# Mutating a nanobody against an NmrA-like protein, side chain by side chain

The surface covered by this nanobody was a largely hydrophobic patch of strand, loop and helix, with a few charged residues around it. It belongs to an NmrA-like family protein from the Rhizobium/Agrobacterium group. All structures and binding effects here were computed, not measured, and may be mistaken.

Target sequence: MTTTIIRPMIFMEMLLRPGFGLDEGRLVSLIRPDHSIQLIAVEDIGRFVAAVLADKSRFGGATLKIASDRLTGRELEVLLSEASGRPIRYERFPDGVLAANADLAHMAESLEGGPLAEQVDLELMREINPDLLTFRSWLAGSGGRSLDAALSASAS

Starting nanobody: QVQLVESGGGLVQAGGSLRLSCAASGFTSSRVTMAWYRQAPGKEREWVAAISYTGGDTRYADSVKGRFTISRDNAKNTVYLQMNSLKPEDTAVYYCNVLKPHDFFPVPLYWGQGTQVTVSA

Here is the predicted structure of the unmutated complex.
Amino acid sequence: MTTTIIRPMIFMEMLLRPGFGLDEGRLVSLIRPDHSIQLIAVEDIGRFVAAVLADKSRFGGATLKIASDRLTGRELEVLLSEASGRPIRYERFPDGVLAANADLAHMAESLEGGPLAEQVDLELMREINPDLLTFRSWLAGSGGRSLDAALSASAS
Amino acid sequence: QVQLVESGGGLVQAGGSLRLSCAASGFTSSRVTMAWYRQAPGKEREWVAAISYTGGDTRYADSVKGRFTISRDNAKNTVYLQMNSLKPEDTAVYYCNVLKPHDFFPVPLYWGQGTQVTVSA
Repeated sequence: MTTTIIRPMIFMEMLLRPGFGLDEGRLVSLIRPDHSIQLIAVEDIGRFVAAVLADKSRFGGATLKIASDRLTGRELEVLLSEASGRPIRYERFPDGVLAANADLAHMAESLEGGPLAEQVDLELMREINPDLLTFRSWLAGSGGRSLDAALSASAS
Repeated sequence: QVQLVESGGGLVQAGGSLRLSCAASGFTSSRVTMAWYRQAPGKEREWVAAISYTGGDTRYADSVKGRFTISRDNAKNTVYLQMNSLKPEDTAVYYCNVLKPHDFFPVPLYWGQGTQVTVSA
């Protein structure tokens, strides 16, 4: 029996949760605005699972990190502002707050230089999944509904 | 729903002292980092101080080091800011914030109404 492990990066859907600041025009994070963030759409996960099941001789026994797109916080704020039609600002949480919590400090280090920061081969991702979404195309589709919901969550 | 209620602001002369309080509720974990921020008129909000969930680790912005002390009472889920040797440039609305261990991307924005501190010359 041959097992394939699929490890998705950060879900695009997590960025657009209601009540997390988009209704105030903000996306706040521990990641510096110029650092790359690797994102995956949930619907792309299904496409990668189908591809792996269809070709077990290629993928058997492998660990496959999957992502749909790679963007900085500055690029995220541009795309979100365009898609919403209003200014969205990407903000980094202060270093002093991170330093006051060892768990958060370790997470910030991991996001910037650990396994989550290790770059996924996006050309390989597109080869495996020809319908791979970019963040822009995801926002134009199903992500747009998530964005609309997050923008409307300003009351409580 | 996280709720934050800041209090203890007021009008004070330069060189004076104030003690701010922030009562936090609406979450089940005591492993939160708590912090104070301030916003002066026409300026962006700036970070002031932070304290670990144990109270054993504190951090301060350079502008307030040696004058302000952050502390917390975990039984009351309350954070304090003791502000000494106050200067007119400390005049601002002061806000507290909580950061939970799992909040790193994105981080939820929780602010109360704040408490006004006014320092007269």

Numbering runs sequentially along each chain, not by an antibody scheme, and mutations always refer to the nanobody. At the start, its CDR3 lay across target residues including Phe20, Val28, Leu30 and Phe93. CDR2 and the framework covered the target's Pro94 and the helical stretch from Gly96 to Ala100.

## 1. R59S+L99E+P108L

Next to the starting design, the R59S+L99E+P108L mutant was predicted to bind far worse. Arg59 had lain along the target's Gly96, Ala99 and Ala100, Leu99 against its Phe93 and Leu104, and Pro108 against its Phe20. The mutant had no reliable docked structure. Putting a carboxylate between hydrophobic side chains is an obvious suspect, though any of the three mutations could have contributed.

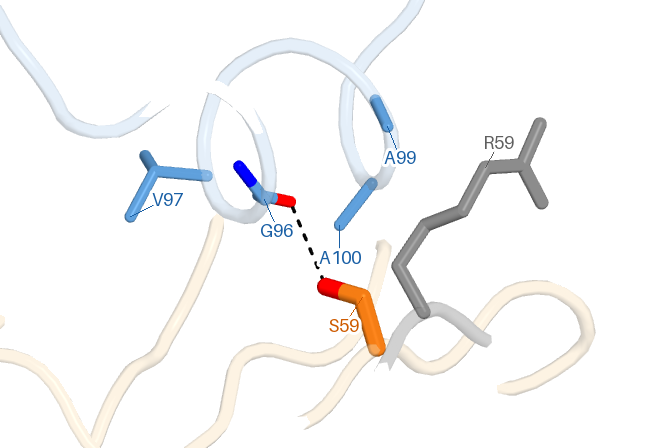
R59S beside target Gly96, Val97, Ala99 and Ala100, with the old side chain gray, the new one orange and target residues blue. The close-ups each come from a single predicted structure, whose polar contacts are dashed; the description keeps to bonds found in a majority of the models.

## 2. L99S+K100V

With L99S+K100V applied, predicted binding was greatly reduced, and the complex could not be modelled with confidence. Lys100 had only grazed the target's Leu104, whereas Leu99 had packed against both that residue and Phe93. Serine is small and polar, so lost hydrophobic contact at 99 seemed the likelier cause.

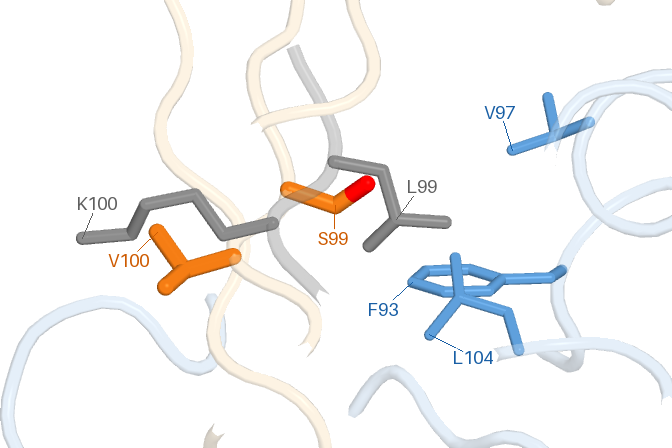
L99S+K100V with target Phe93, Val97 and Leu104.

## 3. S52L

S52L came out as a probable impairment to binding. Ser52 in CDR2 had just brushed the target's Ala100, and the leucine mutant gave no dependable binding geometry. Leucine may have been too bulky there, but such a faint contact explained little.

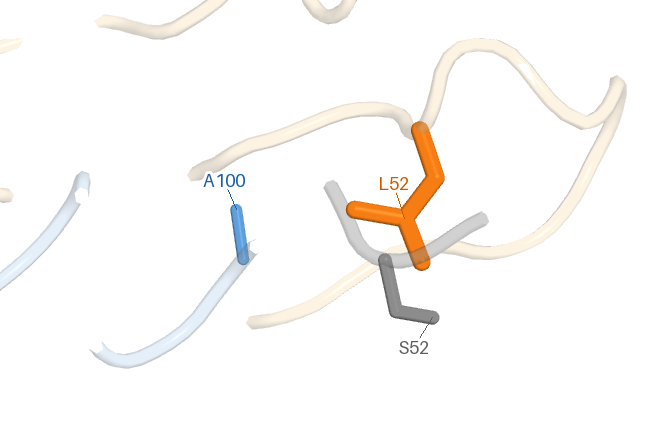
S52L next to target Ala100.

## 4. L109T

Relative to the best design so far, still the original, L109T made the modelled interaction weaker. Leu109 had rested on the target's Gly21, Arg26 and Val28. Threonine is shorter and more polar and presumably covered less of that surface, although the mutant's placement was too uncertain to check.

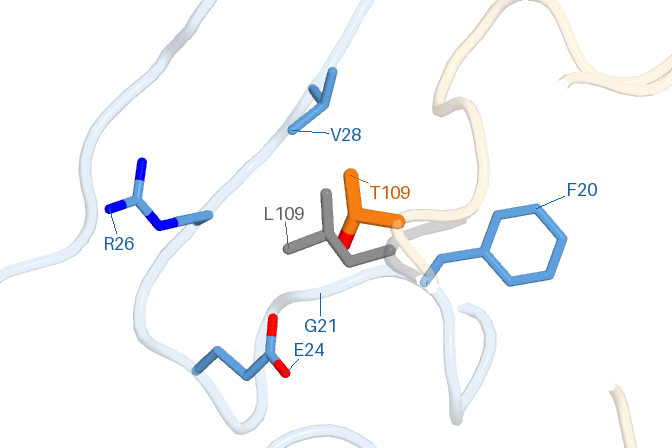
L109T among target Phe20, Gly21, Arg26 and Val28.

## 5. P106Y

For the P106Y mutant, predicted affinity fell. Pro106 had nestled among the target's Met14, Leu15, Phe20 and Leu27, and no convincing complex emerged with tyrosine. A large ring with a polar tip may have fitted this hydrophobic spot poorly.

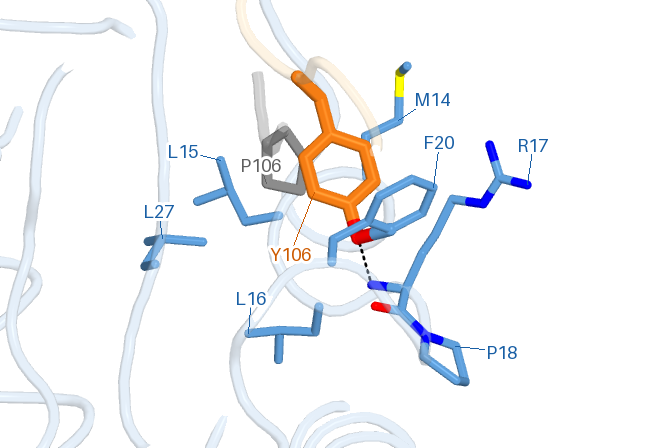
P106Y with target Met14, Leu15, Phe20 and Leu27.

## 6. A50G+V107A

With A50G+V107A, the target was expected to be held far more weakly. Ala50 had touched the target's Val97. Val107 had packed against its Val28, Ser29 and Phe93 and shared a backbone hydrogen bond with Val28. Both mutations removed hydrophobic bulk, but without a trustworthy structure I could not apportion the loss.

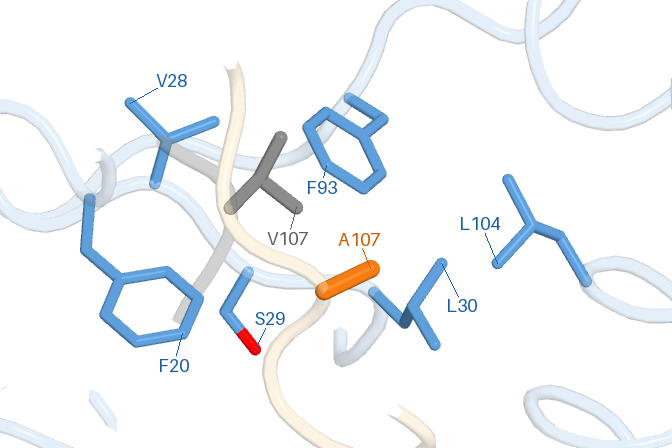
V107A near target Val28, Ser29, Leu30 and Phe93.

## 7. I51T+L109Y

Next to the best design so far, the I51T+L109Y mutant was predicted to bind better, and both mutations were carried forward. Position 51 only skimmed the target's Ala100 before and after. Tyr109 kept leucine's contacts with target Gly21 and Val28, left Arg26, and added Gly19, Phe20 and Phe93. It also hydrogen-bonded to the backbone of Gly19, Phe20 and Gly21, while the nanobody's Val107 let go of target Val28.

A glycine-rich loop leaves its backbone exposed, which suits a residue offering both a flat ring and hydrogen bonds. That pointed to tyrosine as the source of the gain, though it was never tested alone.

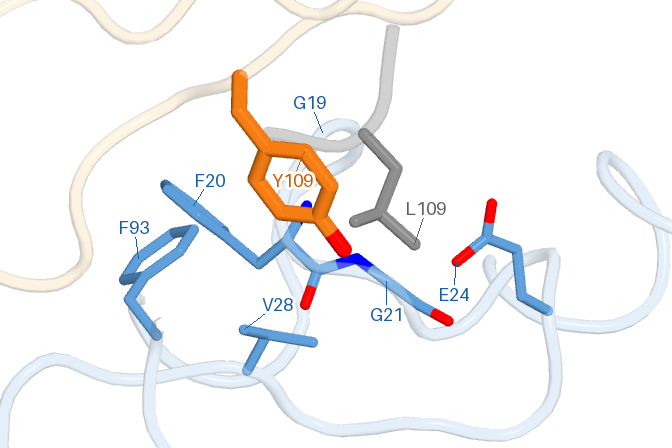
L109Y with target Gly19, Phe20, Gly21, Val28 and Phe93, the old binder overlaid on the new pose.

## 8. T33W

With T33W applied, binding was expected to be sharply reduced. Thr33 in CDR1 had hydrogen-bonded to the target's Asn101, and the mutant could not be placed reliably. Tryptophan removed the hydroxyl and probably crowded the neighbouring target helix as well.

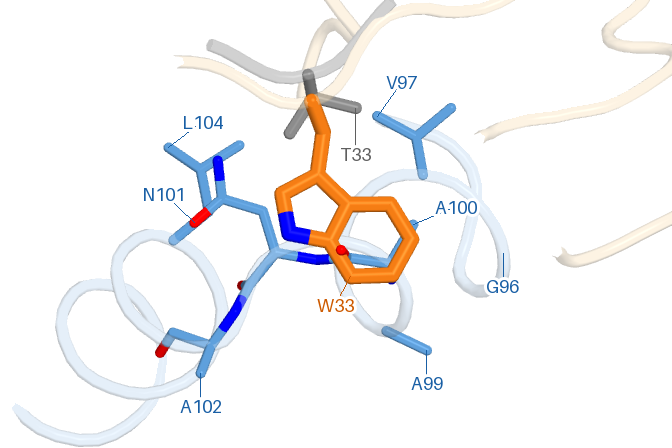
T33W overlaid on the earlier pose, near target Val97, Ala100, Asn101 and Leu104.

## 9. P101G+F105E

P101G+F105E was a probable severe impairment, with no credible model of the complex. The nanobody's Pro101 had made only glancing contact with the target's Asn101, but Phe105 had packed against target Ile10, Ser29, Ile31 and Leu111. Glutamate would pay heavily to shed water in such surroundings, and glycine may also have loosened the loop.

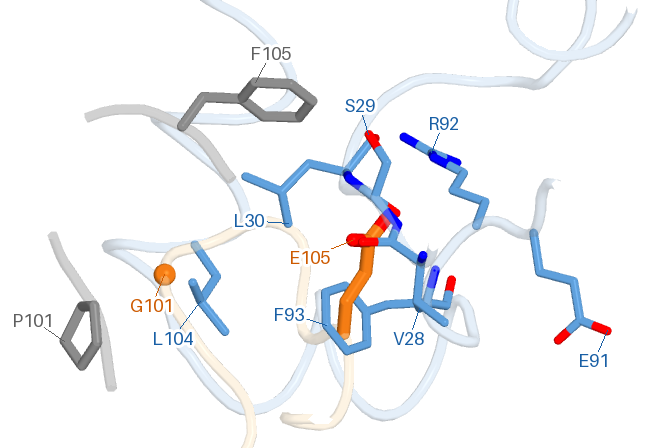
P101G+F105E overlaid on the earlier pose, with target Val28, Ser29, Leu30 and Phe93.

## 10. P101N+P106F+Y109I

Relative to the best design so far, P101N+P106F+Y109I made the predicted interaction weaker. The nanobody's new Asn101 hydrogen-bonded to the target's Asn101 and Asp103. Phe106 reached target Ile10, Leu15, Phe20, Leu27, Ser29 and Tyr90, where proline had touched Met14 and Phe20.

Ile109 kept the backbone bond to target Gly19 and the packing on Val28 and Phe93, but lost tyrosine's hold on Phe20 and Gly21. The nanobody's Arg45 also came close to the like-charged target Arg26. These costs may have outweighed the new contacts.

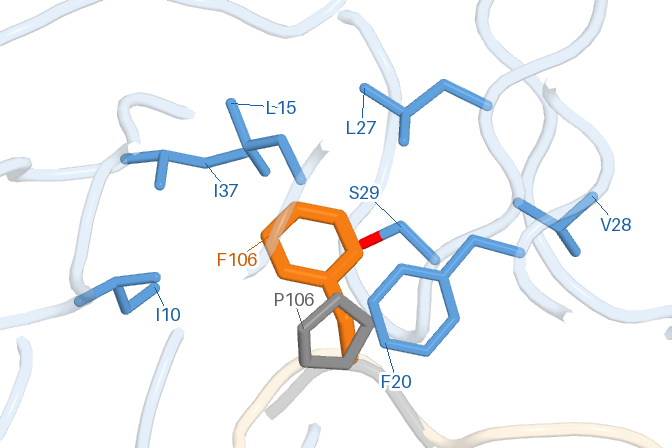
P106F among target Ile10, Leu15, Phe20, Leu27 and Ser29.

## 11. P106I

For the P106I mutant, computed affinity stayed about level, and proline was retained. Isoleucine kept target Phe20 and exchanged Met14 for Leu27 and Ser29. The nanobody's Phe105 and Val107 gained backbone bonds to target Leu30 and Val28, but Phe105 lost some packing and Arg45 lost a salt bridge to target Glu24. The gains and losses apparently cancelled.

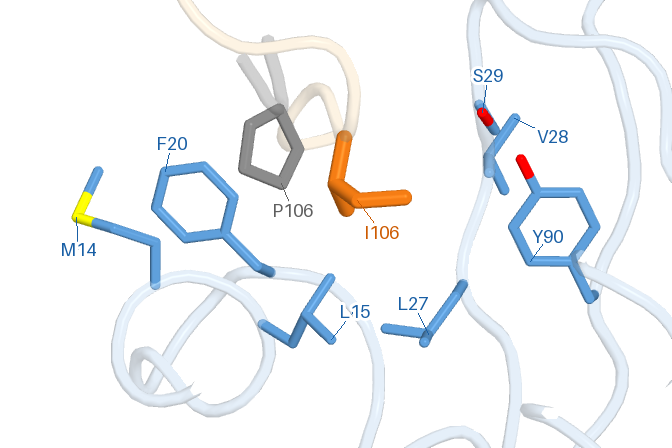
P106I with target Met14, Phe20, Leu27 and Ser29.

## 12. P101H+V107T+P108G

With P101H+V107T+P108G, the target was expected to be held far more tightly, and this became the best design so far. His101 hydrogen-bonded to the target's Asn101 and packed against it, Asp103 and Leu104, a patch proline had hardly reached. Thr107 gave up valine's packing on target Leu30 and Leu104 and only grazed Arg17 and Phe20. Gly108 kept just a trace of proline's contact with Phe20.

Meanwhile, the nanobody's Pro106 gained a backbone hydrogen bond to target Arg17 and contact with Leu30. Removing two prolines plausibly let CDR3 settle differently, but no single mutation could be credited.

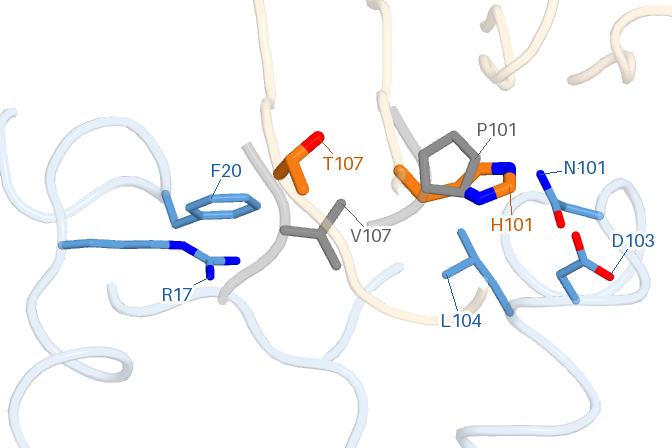
P101H+V107T with target Arg17, Phe20, Asn101, Asp103 and Leu104, the old binder overlaid on the new pose.

## 13. F104G

Next to the best design so far, the F104G mutant was predicted to bind better, so it was kept. Phe104 had packed on the target's Asp103 and Met107, whereas glycine made only light contact there. The nanobody's His101 also lost its hydrogen bond, and Leu99 lost contact with target Leu104. The contacts did not explain the gain, which might have come from a less strained loop.

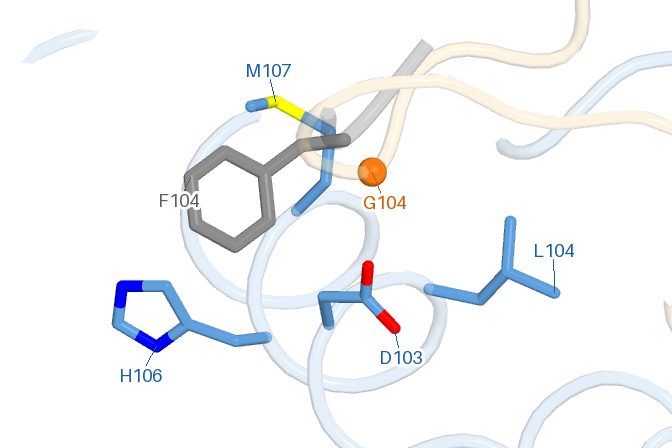
F104G beside target Asp103, Leu104 and Met107.

## 14. G108T

With G108T applied, modelled binding was greatly reduced. Threonine packed on the target's Phe20, which glycine had only brushed, but the nanobody shifted. Despite some new packing elsewhere, it lost the hydrogen bond from Thr33 to target Asn101 and the salt bridges from Glu44 and Arg45 to target Arg89 and Glu24. This version of the loop probably could not accommodate a branched side chain at 108.

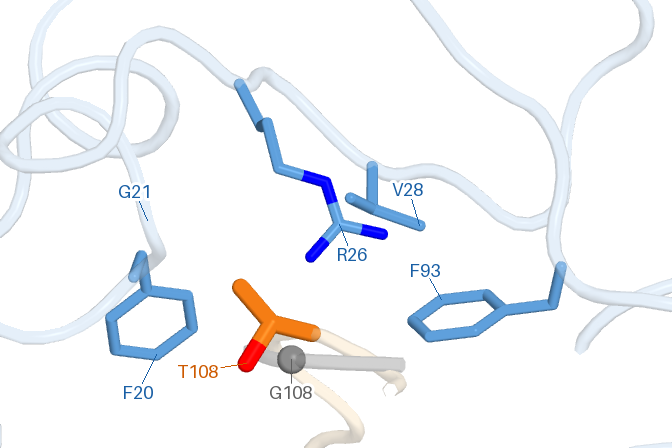
G108T near target Phe20, Gly21 and Val28, the old binder overlaid on the new pose.

## 15. G104I+T107A

G104I+T107A was a probable impairment to binding. Ile104 packed on the target's Met107, while the nanobody's Phe105 lost that same contact and His101 came away from target Asn101. Ala107 still grazed target Phe20 but no longer Arg17. Renewed bulk at 104 may have displaced its neighbours, although the lost hydroxyl at 107 could also have mattered.

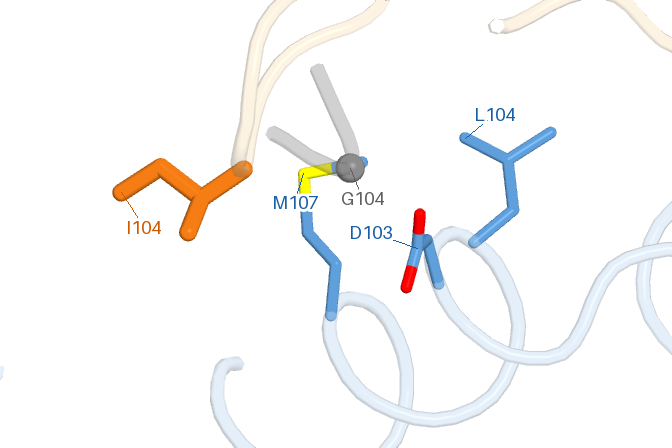
G104I beside target Asp103, Leu104 and Met107.

The best design overall was mutant 13, which carried I51T+P101H+F104G+V107T+P108G+L109Y. It had a confidently modelled interface and was predicted to bind far better than the start.

Final nanobody: QVQLVESGGGLVQAGGSLRLSCAASGFTSSRVTMAWYRQAPGKEREWVAATSYTGGDTRYADSVKGRFTISRDNAKNTVYLQMNSLKPEDTAVYYCNVLKHHDGFPTGYYWGQGTQVTVSA

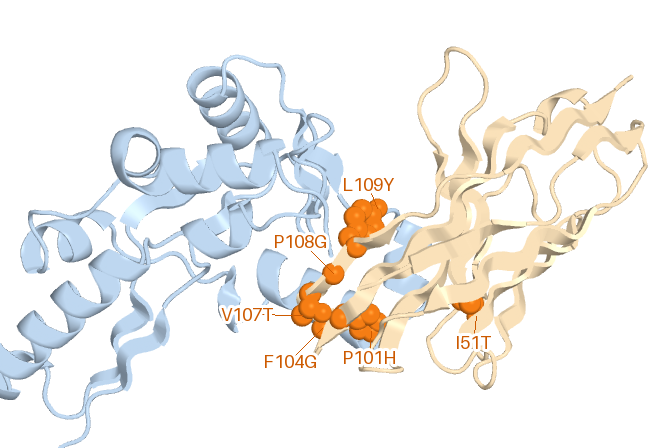
The final complex, with the target pale blue, the nanobody pale orange and the side chains that differ from the start as orange spheres.

The predictions favored hydrophobic cover for the target's Phe20, Val28, Leu30, Phe93 and Met107, supplied by the nanobody's Leu99, Phe105, Pro106 and Tyr109. Tyrosine looked best at 109, and 106 accepted proline or isoleucine. On the helix side, they favored a small hydrogen-bonding Thr33 facing target Asn101, with His101 against target Asn101 and Leu104. The nanobody's Tyr37, Trp47, Ala50 and Arg59 covered the stretch from target Pro94 to Ala100, and Glu44 and Arg45 supplied salt bridges, though none of these was tested alone.

In the final loop, the predictions also favored glycine at 104 and 108, even where a larger residue packed more directly. They argued against bulk at 33 and 52, aromatic rings at 106 and, less certainly because other mutations came along, polar or charged replacements for Leu99 and Phe105.